The binder covers a mostly helical surface of PTS sugar transporter subunit IIB from Bacillales, along with the loop that ends the target chain. Charged side chains border a small hydrophobic patch there. The binder is a nanobody (VHH) of 125 residues, numbered sequentially rather than by an antibody scheme.

Target sequence: MKTILVVCSSGLGTSLMIRLHLTSILQEIGLKAHVEQSDSSSIDLYNADLIIGARQIVAALDIAPDIERIALDSLTDKEHLRERLLASSWFQQGMGNGVDNP

Starting nanobody: QVQLVESGGGVVQPGRSLRLSCAASGSISRVLIMGWYRQAPGKQRELVASIVSSYGLINYADSVKGRFTISRDNSKNTMYLQMNSLKPEDTAVYYCYALVLEKLPAGGEKMYAYWGQGTQVTVSS

Modelled complex:
Amino acid sequence: MKTILVVCSSGLGTSLMIRLHLTSILQEIGLKAHVEQSDSSSIDLYNADLIIGARQIVAALDIAPDIERIALDSLTDKEHLRERLLASSWFQQGMGNGVDNP
Amino acid sequence: QVQLVESGGGVVQPGRSLRLSCAASGSISRVLIMGWYRQAPGKQRELVASIVSSYGLINYADSVKGRFTISRDNSKNTMYLQMNSLKPEDTAVYYCYALVLEKLPAGGEKMYAYWGQGTQVTVSS
């Protein structure tokens, strides 16, 4: 099962909003994934397949370059998150073929 | 229901160009992605290019970057793939697809994939 890691700075409450929106979007797609939350110092504790967070946080992360990052410009806009997830290589190359037919 | 109709495929020599079209019709709720996949004989289907939303976050497979251009004409509900500098490796059946977010009768929303029938592109001497 794939792991999506939401990375936030300490003391921000917006990571819950991102996780709730992300869970809803995964349900729309029909995909199951582990959605975890971490601050930037604890990322190595997770085997993340995809990292999501605010642009300034994600851009500053010192992580393996093969782990895809989604930089968000709005932390509360569900449509923005959906568009960024659907445009990601993680979705387009790995998961997009599995979306249900009507 | 959404219907997708591809056109523009054919047989061409290496180095030439083709333009594929994909026309969408039917009950179109909310189209989140339109794009192209291709499948060569004996290979898995692979992404070629996609446009996310009307303002277009565009993705290309590395193998086609700089040679292929995806575009969309919203007034005609039509998407295009301009394929320049074609190589034998581009030989495949090309499928238009759309991911549509639909409201469920019981509430909530679900994403569905719609696919065209495919159009053959053959690049050979």
């Amino acid at each position: 099962m794939k792991t999506i890691l939401v990375v936030c700075s300490s003391g921000l409450g917006t990571s819950l909003m991102i996780r709730l929106h992300l869970t809803s979007i995964l349900q729309e797609i029909g995909l199951k994934a582990h959605v975890e939350q971490s601050d930037s110092s604890s990322i190595d504790l997770y085997n993340a397949d995809l990292i999501i967070g605010a642009r300034q946080i994600v851009a500053a992360l010192d992580i393996a370059p093969d782990i895809e990052r989604i930089a968000l410009d709005s932390l509360t806009d569900k449509e923005h998150l959906r568009e960024r997830l659907l445009a990601s290589s993680w979705f387009q190359q790995g998961m997009g073929n599995g979306v249900d037919n009507p | 229901q959404v219907q997708l109709v591809e056109s523009g495929g054919g047989v061409v020599q290496p180095g030439r160009s083709l333009r594929l079209s994909c026309a969408a019709s039917g009950s179109i709720s909310r189209v989140l992605i339109m794009g192209w996949y291709r499948q060569a004989p004996g290979k898995q289907r692979e992404l070629v290019a996609s446009i996310v939303s009307s303002y277009g976050l565009i993705n290309y497979a590395d193998s086609v970057k700089g040679r292929f251009t995806i575009s969309r004409d919203n007034s005609k509900n039509t998407m295009y793939l301009q394929m320049n500098s074609l190589k034998p490796e581009d030989t495949a059946v090309y499928y238009c697809y759309a991911l549509v977010l639909e409201k469920l009768p019981a509430g909530g929303e679900k994403m569905y994939a719609y696919w065209g029938q495919g159009t053959q592109v053959t690049v050979s001497s």

At the start, the binder's CDR1 lies against target Leu86 and Phe91, and its CDR2 against Glu83, Leu86 and Ala87, with a hydrogen bond to Gln92. CDR3 spans target Glu28 and Ile29 and the tail from Val99 to Pro102.

All structures and binding changes here are computed predictions, not experimental observations. Each design is built from and compared with the best so far, called the reference, which is initially the starting nanobody. Mutations are always in the binder.

## Design 1: position 113

The binder bearing A113L is predicted to engage the target far less tightly than the reference does. Ala113 in CDR3 touches target Val99 and makes a backbone-to-backbone hydrogen bond with Asp100. The leucine variant has no reliable modelled placement. Backbone pairing needs a close approach, which a larger side chain may obstruct.

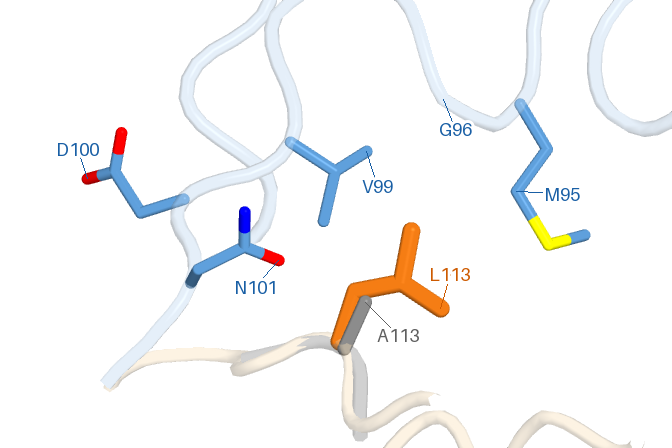
A113L near target Val99, Asp100 and Asn101, with the old side chain gray, the new one orange and the target's residues blue. Throughout, dashed lines are the polar contacts of just the one model drawn; a bond that most other predictions lack is treated as absent in the text.

## Design 2: position 59

The N59L variant is modelled as associating much less readily than the reference. Asn59 in CDR2 hydrogen-bonds to the backbone of target Ala87. Leucine is similar in size but cannot make that bond, which may be why no dependable complex emerges.

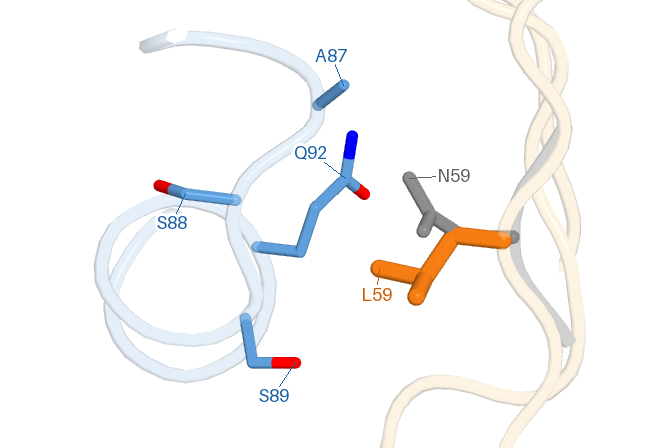
N59L beside target Ala87, Ser88, Ser89 and Gln92.

## Design 3: position 101

If L101I is tested, it is expected to come out far behind the reference. Leu101 in CDR3 rests against target Glu28, and with isoleucine the binding geometry becomes uncertain. Branching nearer the backbone might disturb the loop, but the original contact does not explain so large an effect.

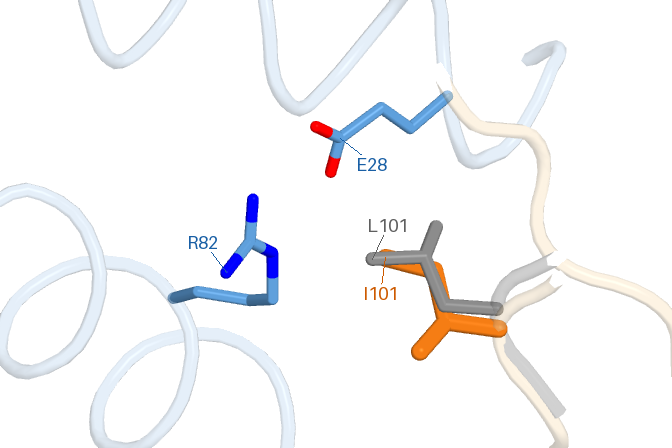
L101I with target Glu28 and Arg82.

## Design 4: position 50

S50L raises a flag for a large predicted affinity loss. Ser50 in CDR2 hydrogen-bonds to target Gln92. Leucine removes the hydroxyl and adds bulk, and either change could account for the lack of a credible bound structure.

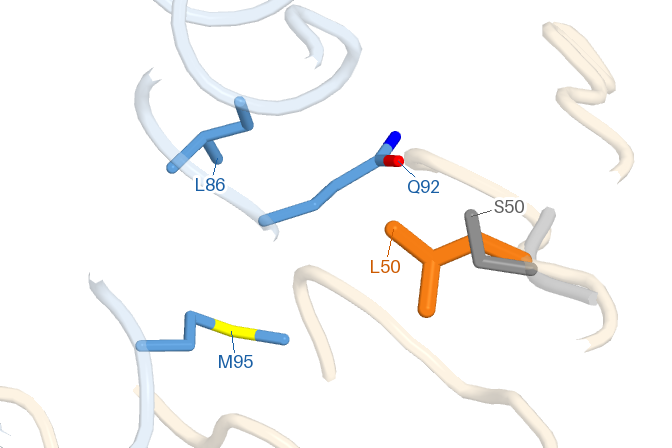
S50L among target Leu86, Gln92 and Met95.

## Design 5: positions 50 and 101

Checked in silico, S50G/L101F looks like a major downgrade. Glycine gives up the binder's Ser50 bond to target Gln92, while phenylalanine puts a rigid ring where Leu101 meets target Glu28. The model cannot place this variant with confidence, and the two effects cannot be separated.

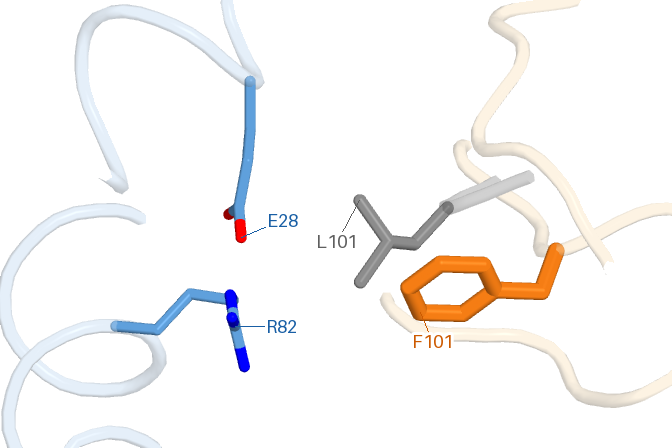
L101F near target Glu28 and Arg82, with the variant overlaid on the earlier design's pose.

## Design 6: position 33

With I33E, the binder is predicted to hold the target far less tightly than the reference does. Ile33 in CDR1 sits on the hydrophobic side chains of target Leu86 and Phe91, and the glutamate variant finds no convincing fit. Burying a carboxylate there would probably cost its hydration without supplying a partner for the charge.

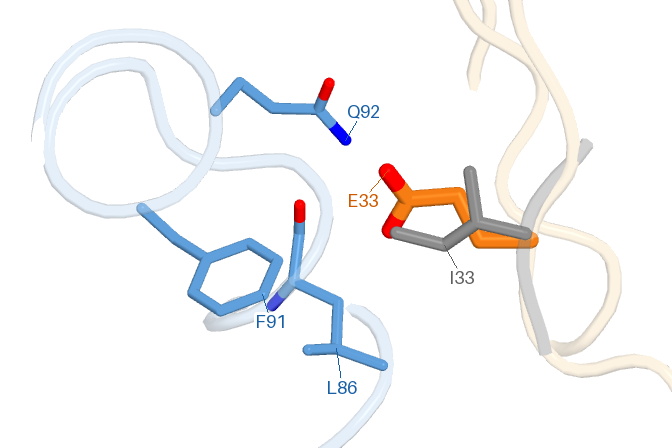
I33E facing target Leu86, Phe91 and Gln92, with the variant superposed on the earlier design's pose.

## Design 7: position 111

The M111H variant is computed to associate far less readily than the reference. Met111 in CDR3 pairs its backbone with that of target Glu28 and lies against Glu28, Ile29 and Leu86. No trustworthy arrangement results with histidine, whose stiff, polar ring plausibly fits this largely nonpolar spot worse than a flexible methionine.

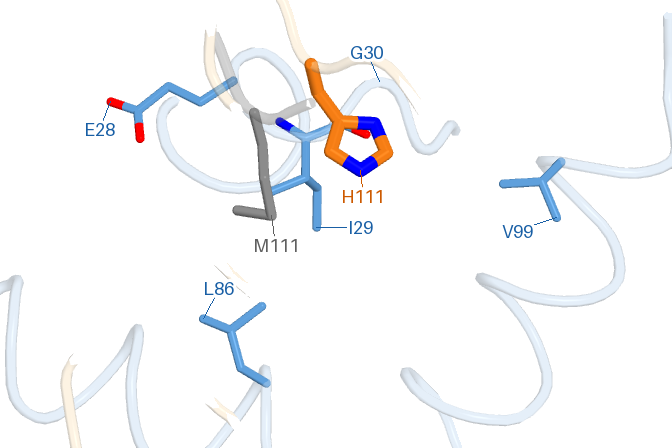
M111H amid target Glu28, Ile29, Gly30, Leu86 and Val99.

## Design 8: positions 32 and 97

In a test, L32E/Y97L would be expected to finish well behind the reference. Leu32 in CDR1 contacts target Leu86, whereas Tyr97 in CDR3 only grazes Gln92. The variant's position on the target is unresolved. A charge beside Leu86 is a plausible cause, but losing the tyrosine could also matter.

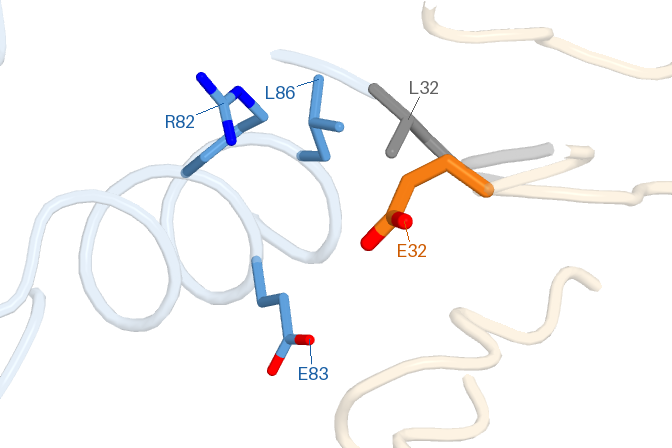
L32E by target Arg82, Glu83 and Leu86, with the variant set onto the earlier design's pose.

## Design 9: positions 57 and 101

The flag on L57K/L101I is a steep predicted drop in affinity. Leu57 in CDR2 leans on target Glu83 and Ala87, and Leu101 on Glu28, but the variant yields no reliable complex. L101I has this effect alone, so the result says little about lysine at 57.

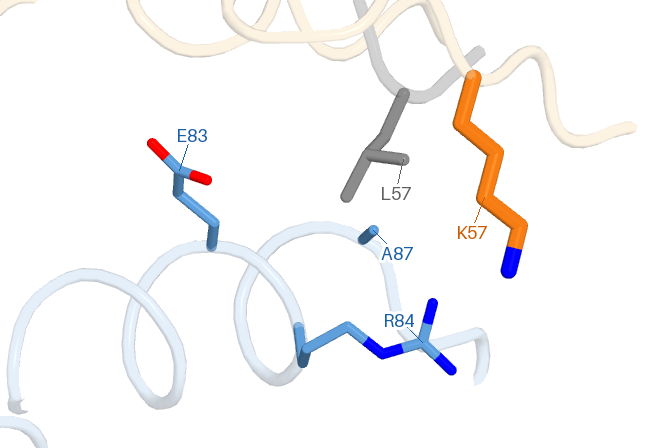
L57K next to target Glu83, Arg84 and Ala87.

## Design 10: position 55

In silico, Y55E looks like a binder upgrade. Tyr55 in CDR2 has no consistent contact with the target, while glutamate reaches Glu83 and lies against it. That brings like charges together, so the contact alone does not explain the gain. Nearby target His80 and Arg84 may make the spot hospitable to an acid. This design becomes the reference.

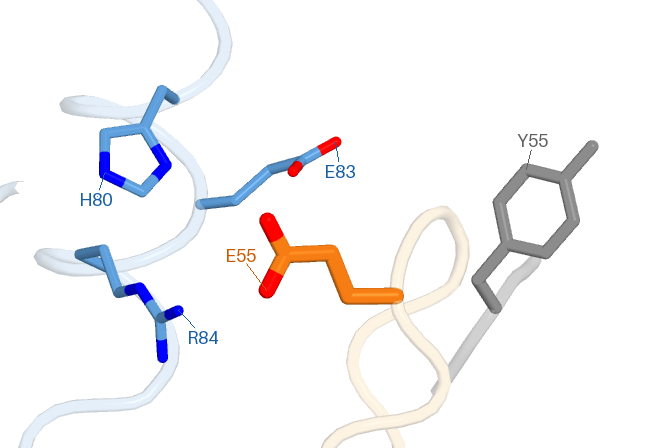
Y55E alongside target His80, Glu83 and Arg84.

## Design 11: position 54

Carrying S54R, the binder is predicted to engage the target more tightly than the reference does. Ser54 in CDR2 hydrogen-bonds to target Glu83. Arginine bonds to Glu83 through a backbone hydrogen bond, lies along Glu79 and Glu83, and forms a salt bridge with Asp77. A long, positive side chain seems well matched to this acidic cluster.

Elsewhere, binder Leu32 picks up target Arg82, and binder Glu55 trades its packing against Glu83 for a backbone hydrogen bond. S54R joins Y55E in the reference.

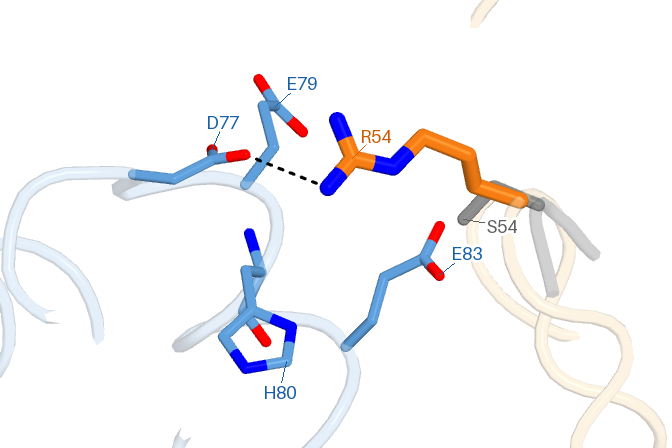
S54R with target Asp77, Glu79, His80 and Glu83.

## Design 12: positions 54 and 55

The R54N/E55D variant is predicted to associate much less readily than the reference. In that reference, binder Arg54 bridges to target Asp77, while binder Glu55 hydrogen-bonds to His80 and forms a salt bridge with Arg84. Both replacements are shorter, asparagine is also uncharged, and no well-defined complex remains. Reach and charge probably matter, though neither mutation is tried alone.

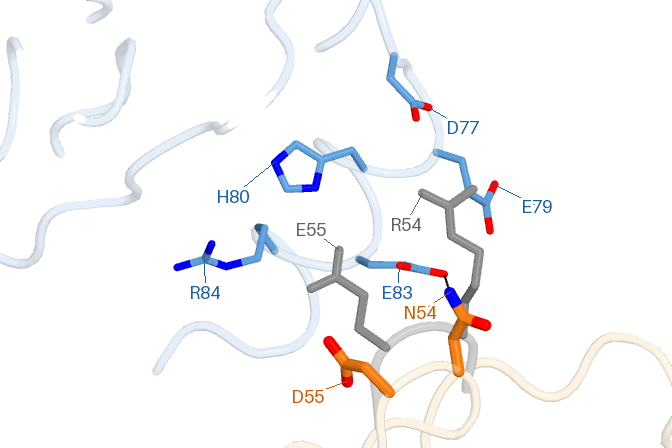
R54N/E55D near target Asp77, Glu79, His80, Glu83 and Arg84.

## Design 13: positions 33 and 52

If I33M/V52T is tested, the model expects it to come out ahead of the reference. Methionine keeps the contact that binder Ile33 makes with target Leu86. Val52 in CDR2 touches target Glu83 and Ala87; threonine, similar in shape, loses Ala87 but stays against Glu83 and hydrogen-bonds to it. Binder Glu55 also regains its packing against Glu83.

The new hydroxyl is an appealing explanation, but the gain belongs to the pair. Both mutations enter the reference.

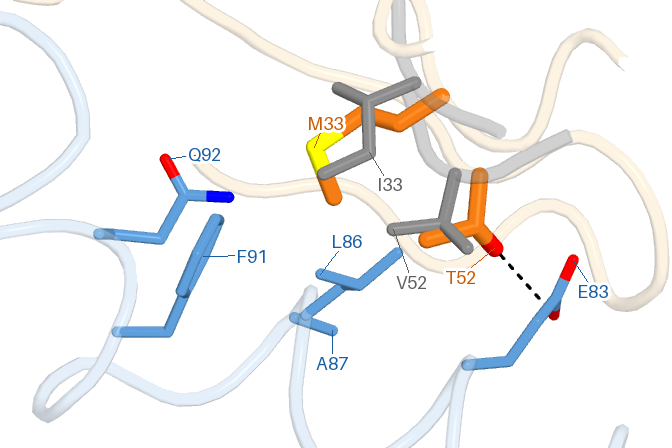
I33M/V52T against target Glu83, Leu86, Ala87, Phe91 and Gln92.

## Design 14: positions 53 and 112

S53N/Y112A is flagged for a predicted affinity loss. Position 53 in CDR2 keeps its backbone hydrogen bond with target Glu83. Tyr112 in CDR3 lies across target Asp100, Asn101 and Pro102, whereas alanine makes no lasting contact. Binder Lys110 also loses its packing and salt bridge with Asp100, and binder Ala113 its backbone bond to that residue. This suggests that the ring helps hold the tail, although S53N may contribute to the loss.

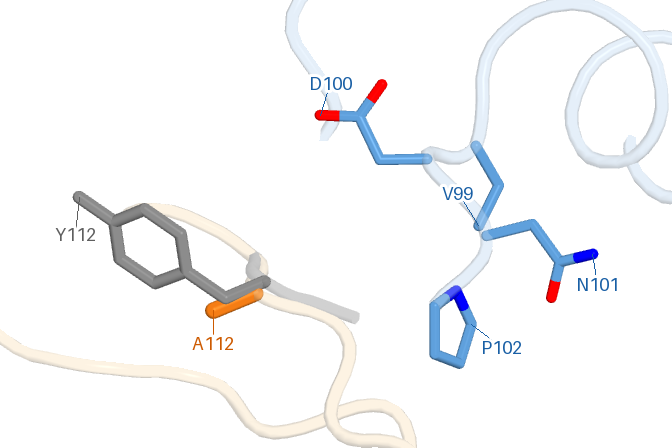
Y112A beside target Val99, Asp100, Asn101 and Pro102.

## Design 15: position 32

Checked computationally, L32V looks like a wash. Binder Leu32 touches target Arg82 and Leu86, and the shorter valine keeps only Leu86, while binder Leu57 gains contact with Glu83. A smaller hydrophobic residue appears sufficient here. The reference keeps leucine.

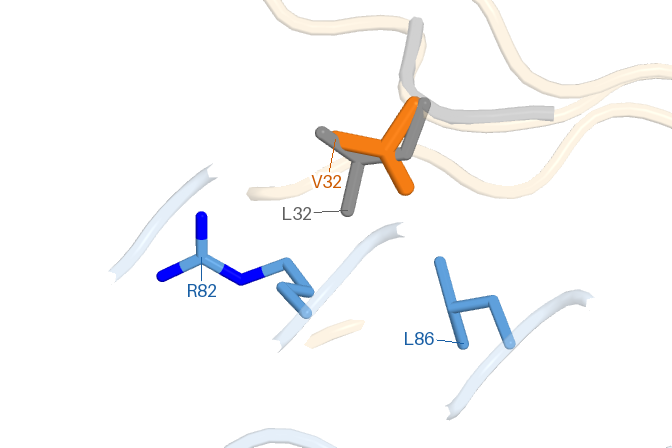
L32V with target Arg82 and Leu86.

## Design 16: position 114

The binder with Y114V is modelled as gripping the target less tightly than the reference does. Tyr114 in CDR3 rests on target Pro102, a contact valine does not sustain. Binder Tyr112 also slips off Asp100 and Asn101, and binder Ser50 loses its bond to Gln92. Aromatic rings pack well against proline, and this one may steady the wider interface. Tyrosine stays.

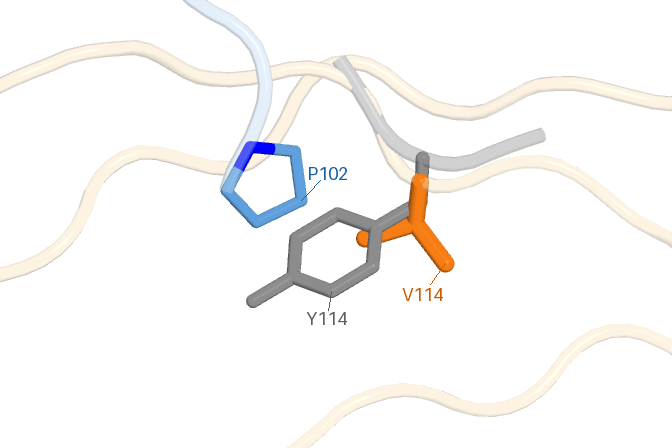
Y114V near target Pro102.

## Design 17: position 57

The L57I variant is computed to associate about as readily as the reference. Binder Leu57 now lies against target Arg84 and Ala87, and isoleucine does the same. This spot appears to accept either branching pattern, and the reference is unchanged.

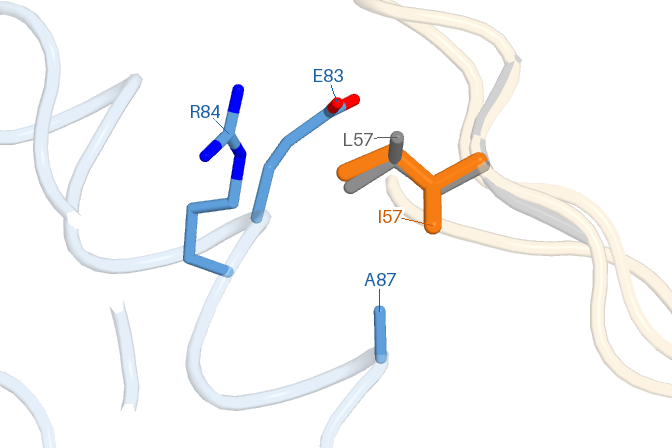
L57I by target Glu83, Arg84 and Ala87.

## Design 18: positions 50 and 101

Put to a test, S50T/L101F is expected to fall far behind the reference. Threonine preserves the binder's Ser50 hydrogen bond to target Gln92. Phenylalanine keeps the Leu101 contact with target Glu28 and adds Arg82, which binder Leu32 no longer touches. These modest shifts do not explain the large loss, and neither mutation can be singled out.

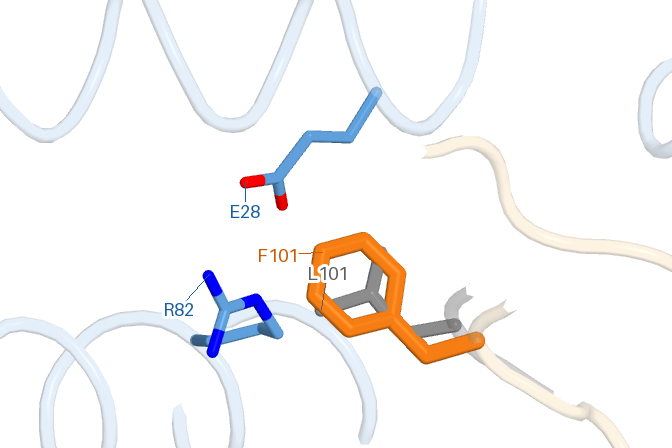
L101F alongside target Glu28 and Arg82.

## The best design

Design 13 is the best overall. It carries I33M/V52T/S54R/Y55E and is predicted to bind far better than the starting nanobody, with a confidently modelled interface.

Final sequence: QVQLVESGGGVVQPGRSLRLSCAASGSISRVLMMGWYRQAPGKQRELVASITSREGLINYADSVKGRFTISRDNSKNTMYLQMNSLKPEDTAVYYCYALVLEKLPAGGEKMYAYWGQGTQVTVSS

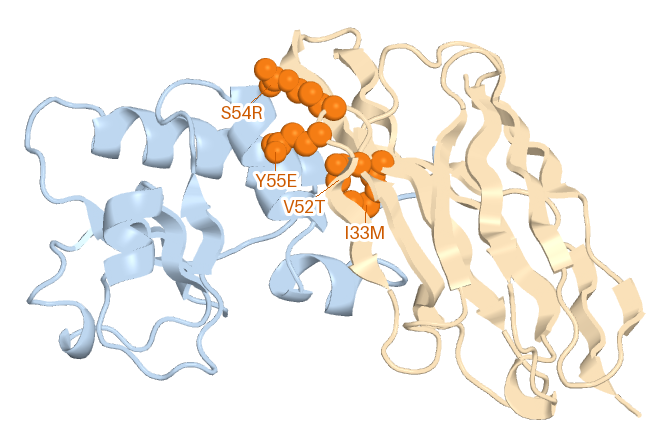
The whole final complex, with the target pale blue, the binder pale orange and the side chains that differ from the start as orange spheres.

## What the target wants

The predictions favor long, charged side chains in CDR2 facing the target's charged helical surface: Arg54 toward Asp77, Glu79 and Glu83, and Glu55 toward His80 and Arg84. Target Glu83 is the hub, also hydrogen-bonding with binder Thr52, which is supported only together with Met33.

Around target Leu86, the model prefers nonpolar side chains at binder positions 32, 33 and 111. Leucine or valine serves at 32, and methionine suits the other two. Nearby, position 57 takes leucine or isoleucine against target Arg84 and Ala87. In the final complex, binder Tyr37, Tyr97, Leu99 and Trp115 also gather on target Met95.

The predictions further favor keeping binder Ser50 and Asn59 as hydrogen-bond partners for target Gln92 and the Ala87 backbone. Along the target's tail, they favor the binder's small Ala113 between Tyr112 and Tyr114, with Lys110 reaching Asp100.

The changes to avoid, by these predictions, are an acid at 33, histidine at 111, leucine at 50, 59 or 113, shortening 54 and 55 together, and trimming the tyrosines that meet the tail. Leu101 is also best retained: every design that replaces it is predicted to bind far worse, though only isoleucine is tried alone.